The target is a DNA-binding response regulator from Runella.

Target sequence: MIRVLLVDDHQMILESLKLLFRRIPEVKIVATIDNSKNVLTFLANDPVDLVVLDFNMPHLSGVDLTLQIRQHHPTIRILMLTMVEEAIHIREAIKAGVHGYILKKADKEELERAVQQVMGGKRYFSPAIVDELSAHPGEDLNNAQPATIQNLTEREIEVLKLIALEFSSPEIAEKLYISLSTVETHRRNLFHKLNVKSAIGLTKYALRHGLVE

Starting minibinder sequence: NQAVFKLIKMFLFMAEMILQIKNKKRKLKFIRQVKRFLEKLKEENKDDEEIREVIQQMLEILEKAEKKLQ

In silico complex, binder last:
């Protein structure tokens, strides 16, 4: 019996997903959460095997929630179930550590297979997702940006822009809907990846590369 | 049952369409249209207990959404 937590910012969607997942063998829905900020508190107090979450959530995105779950609950499996099909976003989710990424249009057999493979220790990506990744190889990202910028995740670029605009770490956390510790992790990664020693160095980098005015 | 699964997926799609409607009166009107469609589908499938039960659950979901808008 797989203990599943469903996360989506709309109650109507959560209730609809409950109807769907009740038809999946071996699944027990232990809760639904409509505010992604409440997920870590729930996981600290309640056993969960699989978190099913959406990519686009207003307070804490599916990618940022994935990073937090991976940091605090590394044994919990994460399945992203979403309408988002763009290769750049799919790669962002993979870098964050999702165990599966499937489209909401997936049929019953695909959804069952995804749950079984993820809980069996494998990763699962819908065939349409695999096709999208193949059609847009990482070569495009390398060709479009200087090598140093290409080492930054999209989230690291967002943090860099806000640092260059002189937002404090708490303000960045509030604006991006992530924890202060996650902001500090991104800041450390920026210093390391860009080989700079100070916030002034980050600001100069952002100005030089046209990321801010 | 494949038919039940397809019905639930269709409902999930309609729920996502409802959420994209910003105007409260238009959203209520669309919810009521979906409810009428589901009532008709429930009558057309009155001999299939599983389909009737799932449609009833869908109607209850829409009823809750409708009450929140009023």
């Amino acid at each position: 019996m797989i203990r599943v937590l469903l996360v989506d910012d709309h109650q109507m969607i959560l209730e609809s997903l409950k109807l769907l997942f009740r038809r999946i063998p071996e699944v027990k829905i232990v809760a639904t959460i409509d505010n992604s900020k409440n997920v870590l508190t729930f996981l600290a107090n309640d056993p969960v095997d699989l978190v099913v979450l959406d990519f686009n959530m207003p307070h804490l995105s599916g990618v940022d929630l994935t990073l937090q779950i991976r940091q605090h609950h590394p044994t919990i499996r994460i399945l992203m179930l979403t309408m988002v099909e763009e290769a750049i976003h799919i790669r962002e989710a993979i870098k964050a550590g999702v165990h599966g990424y499937i489209l909401k249009k997936a049929d019953k057999e695909e959804l069952e297979r995804a749950v079984q493979q993820v809980m069996g220790g494998k990763r699962y990506f819908s065939p349409a997702i695999v096709d999208e990744l193949s059609a847009h190889p990482g070569e495009d990202l390398n060709n479009a940006q200087p090598a140093t910028i290409q080492n930054l995740t999209e989230r690291e670029i967002e943090v860099l822009k806000l640092i260059a605009l002189e937002f404090s770490s708490p303000e960045i956390a509030e604006k991006l809907y992530i924890s202060l510790s996650t902001v500090e992790t991104h800041r450390r990664n920026l210093f390391h990846k860009l080989n700079v020693k100070s916030a002034i160095g980050l600001t100069k980098y952002a100005l030089r590369h046209g990321l801010v005015e | 049952n494949q038919a039940v699964f397809k019905l639930i997926k269709m409902f999930l799609f309609m729920a996502e369409m409802i959420l994209q409607i910003k105007n409260k009166k238009r959203k209520l009107k669309f919810i009521r249209q979906v409810k009428r469609f589901l009532e008709k589908l429930k009558e057309e499938n009155k001999d299939d207990e599983e389909i009737r039960e799932v449609i009833q659950q869908m109607l209850e979901i829409l009823e809750k959404a409708e009450k929140k808008l009023q």

All structures and binding effects here are model predictions, and experiments might show otherwise.

What happens when the starting binder, our first reference, takes E to Y at position 50 and I to M at position 61? The result is a predicted loss. Y50 hydrogen-bonds to target R23 and M61 reaches target L19, but binder F11, I18 and Q57 lose contacts, which may offset those additions.

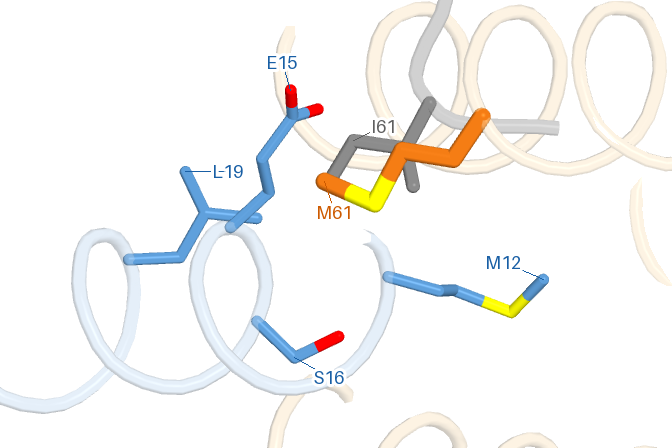
I to M at position 61 beside target M12, E15 and L19, with the old side chain gray, the new orange and the target blue. In every panel, a dashed line is a polar contact in that particular model; a bond that most other predictions lack is treated as absent in the text.

How does a design fare with F to Y at position 5, F to L at 11 and E to F at 16? It is computed to be unfavorable. Y5 adds backbone hydrogen bonds but leaves target L111, while L11 still meets target S16. F16 gives up target I13 and the salt bridge to target K104, a plausible cost.

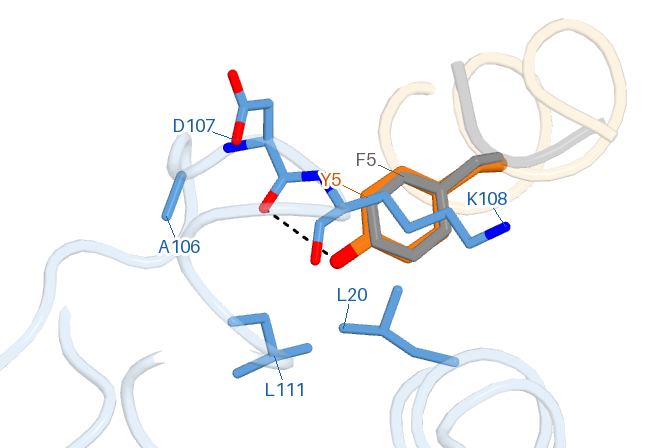
F to Y at position 5 near target L20, D107 and K108, with the old binder overlaid on the new pose.

What about K to F at position 9, E to Q at 50 and I to H at 61? A large loss is predicted. F9 touches more of the target but cannot make lysine's hydrogen bonds to the backbone of target K105 and A106. The more polar H61 loses target M12, and Q50 makes no lasting contact.

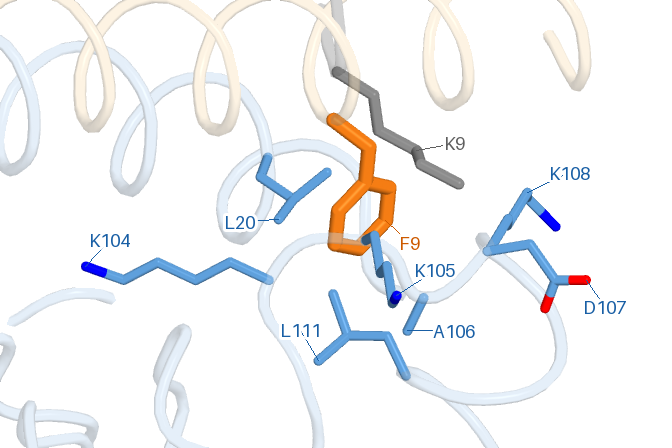
K to F at position 9 near target L20 and K104 through K108.

Do L to I at position 19 and Q to R at 57 make a difference? The prediction is essentially unchanged. I19 keeps leucine's contacts with target H10 and I13. R57 still lies against target L19, though it brings positive charge near target R22.

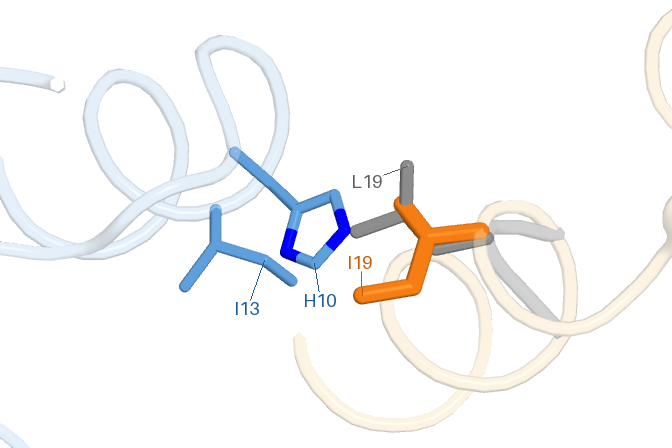
L to I at position 19 beside target H10 and I13, with the old binder overlaid on the new pose.

And L to V at position 19 with Q to E at 57? This is a predicted gain, and the design becomes the reference. The smaller V19 retains target H10 and I13, while E57 forms a salt bridge with target R22. Pairing opposite charges may help, though neither replacement is tested alone.

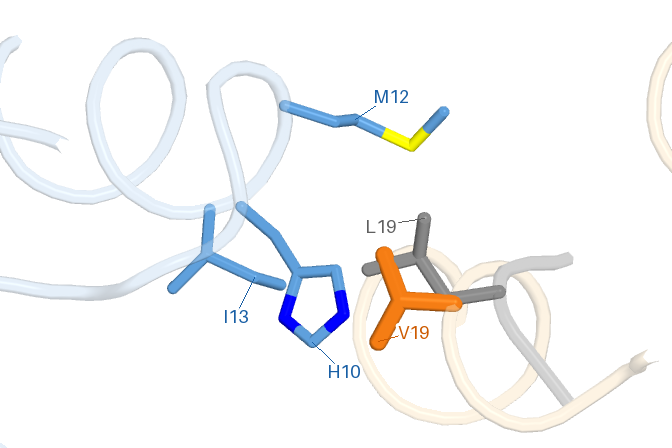
L to V at position 19 beside target H10, M12 and I13.

What follows from F to Y at position 5 and V to T at 54? The computed outcome is neutral. Y5 keeps phenylalanine's neighbors, target L20, R23, D107 and K108, and T54 gives up only a glancing contact with target R23.

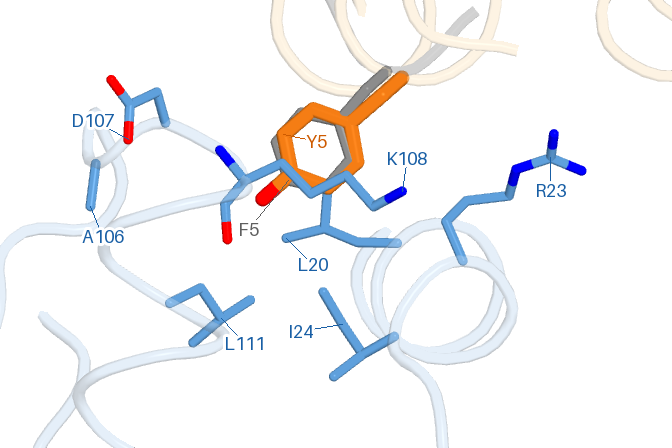
F to Y at position 5 among target L20, R23, D107 and K108.

How do I to V at position 8, K to R at 9 and F to L at 13 play out? They are computed to be favorable and carry forward into a new reference. V8 keeps target L19 and L20, and R9 preserves the backbone hydrogen bonds to target K105 and A106. L13 settles against target M83, K104 and K105, where phenylalanine had no lasting contact, and binder F5 reaches target I24 and L111. The smaller side chains may let the first helix seat more closely.

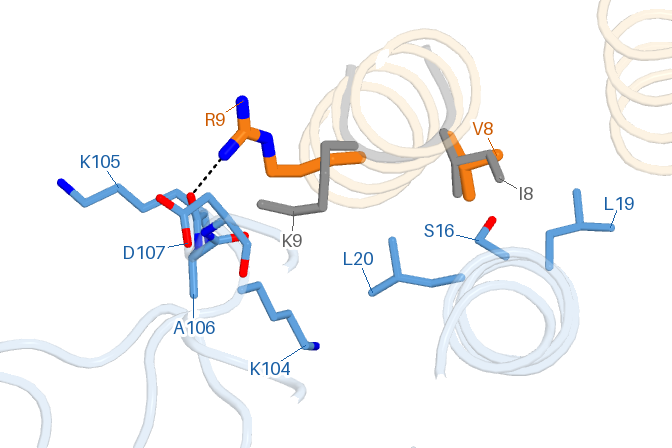
K to R at position 9 and I to V at 8 near target L19, L20, K105 and A106.

What comes of Q to F at position 2, F to Y at 11 and A to P at 15? The predicted loss is large. The binder shifts, and although Y11 hydrogen-bonds to target R23, binder F5 loses target L20 and R23. F2 finds no stable partner. Proline lacks the backbone NH that a helix uses for hydrogen bonding, so P15 may distort the first helix.

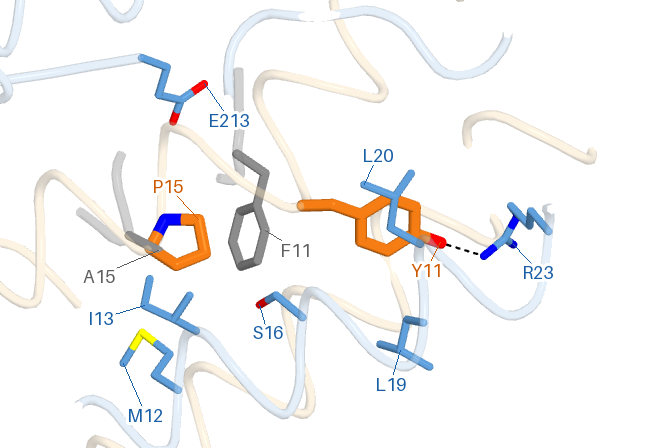
F to Y at position 11 and A to P at 15 near target M12, S16 and R23, with the old binder overlaid on the new pose.

Where do E to Q at position 16, V to I at 54 and E to F at 57 lead? They give a predicted loss. Q16 escapes the like charge of target D8 but trades its salt bridge with target K104 for a hydrogen bond. F57 drops the bridge to target R22, and I54 remains peripheral. Removing both charge pairs may be the cost.

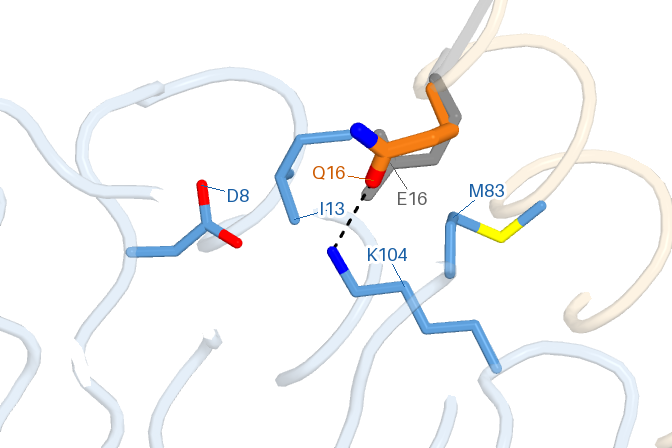
E to Q at position 16 among target D8, I13, M83 and K104.

What is the effect of R to I at position 9, L to R at 13 and E to V at 50? The combination is computed to be unfavorable. I9 touches target L20, but its hydrocarbon side chain cannot hydrogen-bond to the target backbone. R13 loses target M83 and K104 and puts positive charge beside target K105. V50 stays out of contact.

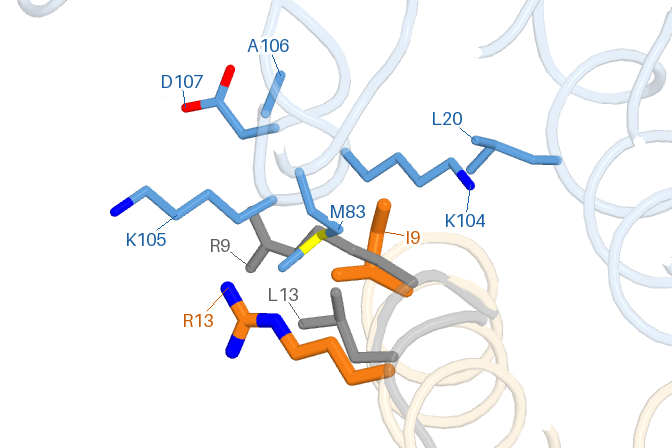
R to I at position 9 and L to R at 13 near target L20, M83 and K105.

How about E to D at position 57 with L to F at 62? A loss is predicted. D57 keeps the salt bridge with target R22, and F62 leans more fully on target M12. Binder F5 loses target I24, but the contacts offer no clear explanation.

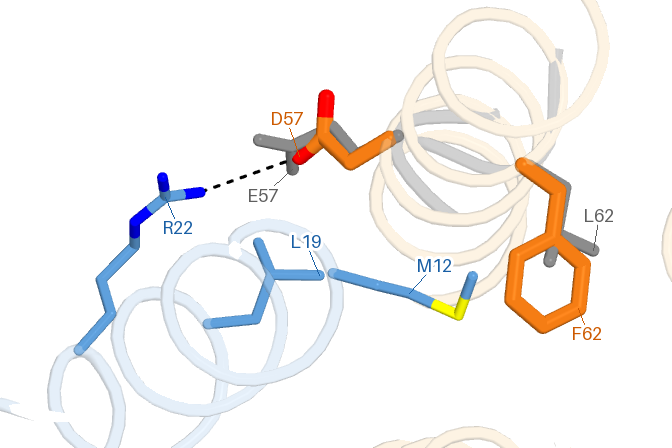
E to D at position 57 and L to F at 62 near target M12, L19 and R22.

Does Q to N at position 2 with F to Y at 5 matter? Little changes in the prediction. N2 only grazes target K108 and E109. Y5 loses target I24 but adds a hydrogen bond to the backbone of target A106, perhaps an even trade.

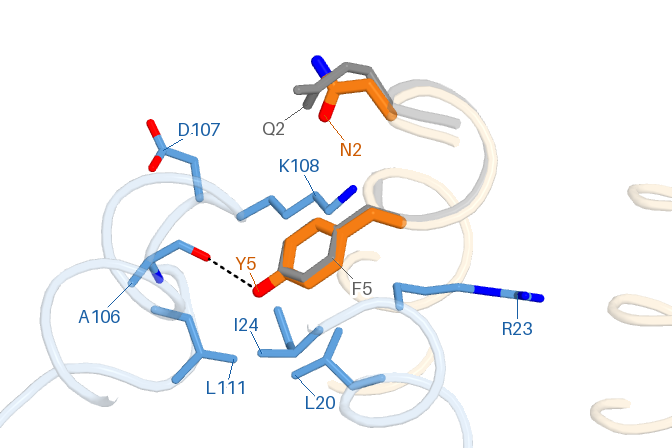
F to Y at position 5 and Q to N at 2 near target I24, A106 and K108.

What if Q to N at position 2 accompanies E to Q at 57? This design is computed to be level with the reference. Q57 keeps target L19 but loses the bridge to target R22, while N2 hydrogen-bonds to target E109. Either these effects balance or the bridge contributes little.

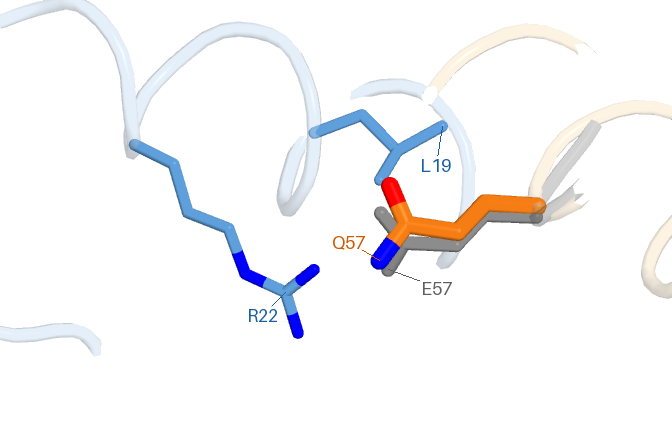
E to Q at position 57 beside target L19 and R22.

And Q to N at position 2 with A to V at 15? Neither gain nor loss is predicted. N2 skims target K108. V15 adds target I13 to its contact with target M12, but binder L12 loses I13, so the packing may simply be redistributed.

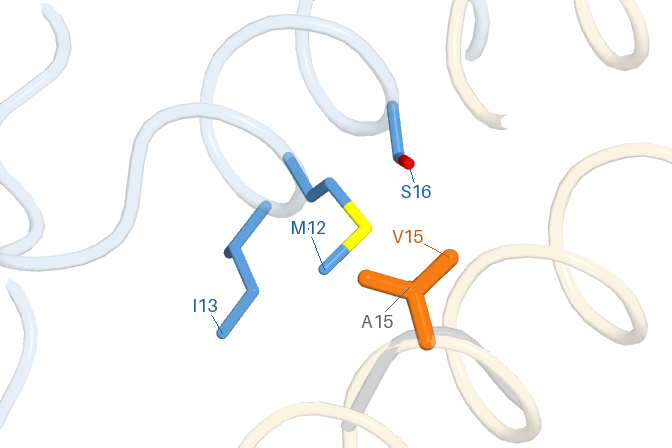
A to V at position 15 near target M12, I13 and S16.

What do E to Y at position 50 and L to M at 62 bring? The predicted effect is negligible. Y50 hydrogen-bonds to target R23 and M62 rests against target M12, suggesting that extra contacts at these margins add little.

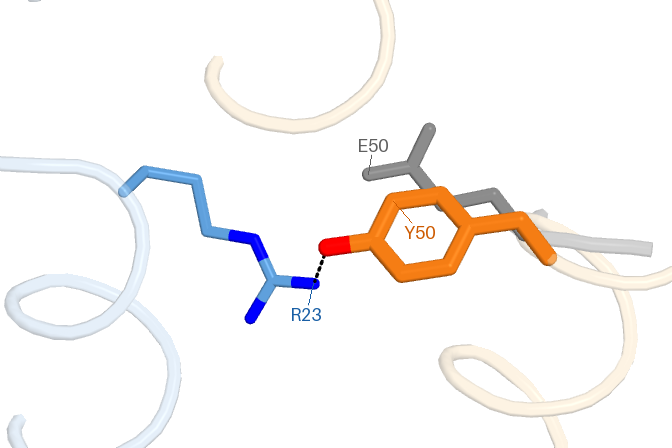
E to Y at position 50 beside target R23.

The best design is the standing reference, with a large predicted gain over the start and a confidently modelled interface. It carries I to V at position 8, K to R at 9, F to L at 13, L to V at 19 and Q to E at 57.

Final sequence: NQAVFKLVRMFLLMAEMIVQIKNKKRKLKFIRQVKRFLEKLKEENKDDEEIREVIQEMLEILEKAEKKLQ

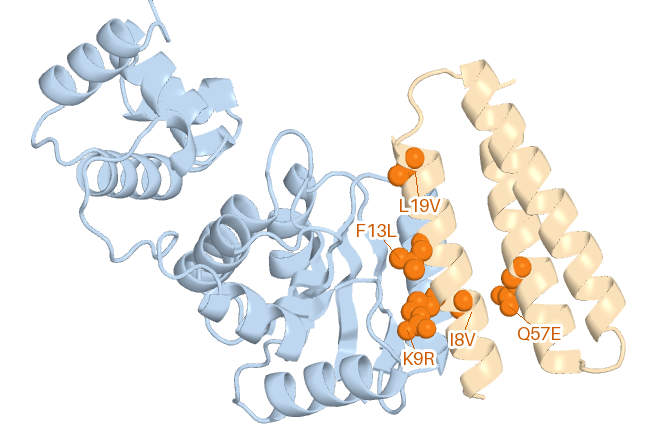
The final complex, with the target pale blue, the binder pale orange and the side chains that differ from the start as orange spheres.

For this target, the predictions favor an unbroken first helix with a nonpolar face: an aromatic ring at binder position 5 against target L20 and K108, and modest aliphatic side chains at 8, 12, 13 and 19 against target I13, L17, L19, L20 and M83. They favor a long hydrogen-bond donor at binder position 9 for the backbone of target K105 and A106, and glutamate at 16 for target K104. On the third helix, the preferred design has isoleucine at 61 against target M12, lysine at 64 for target E15, and glutamate at 57 for target R22, though glutamine there appears tolerable.

Because the replacements come in groups, the cautions are inferences. The predictions argue against nonpolar residues at binder position 9, losing the charge at 16, arginine at 13, proline at 15 and histidine at 61, and they show no reward for added contacts at 2, 50 or 62.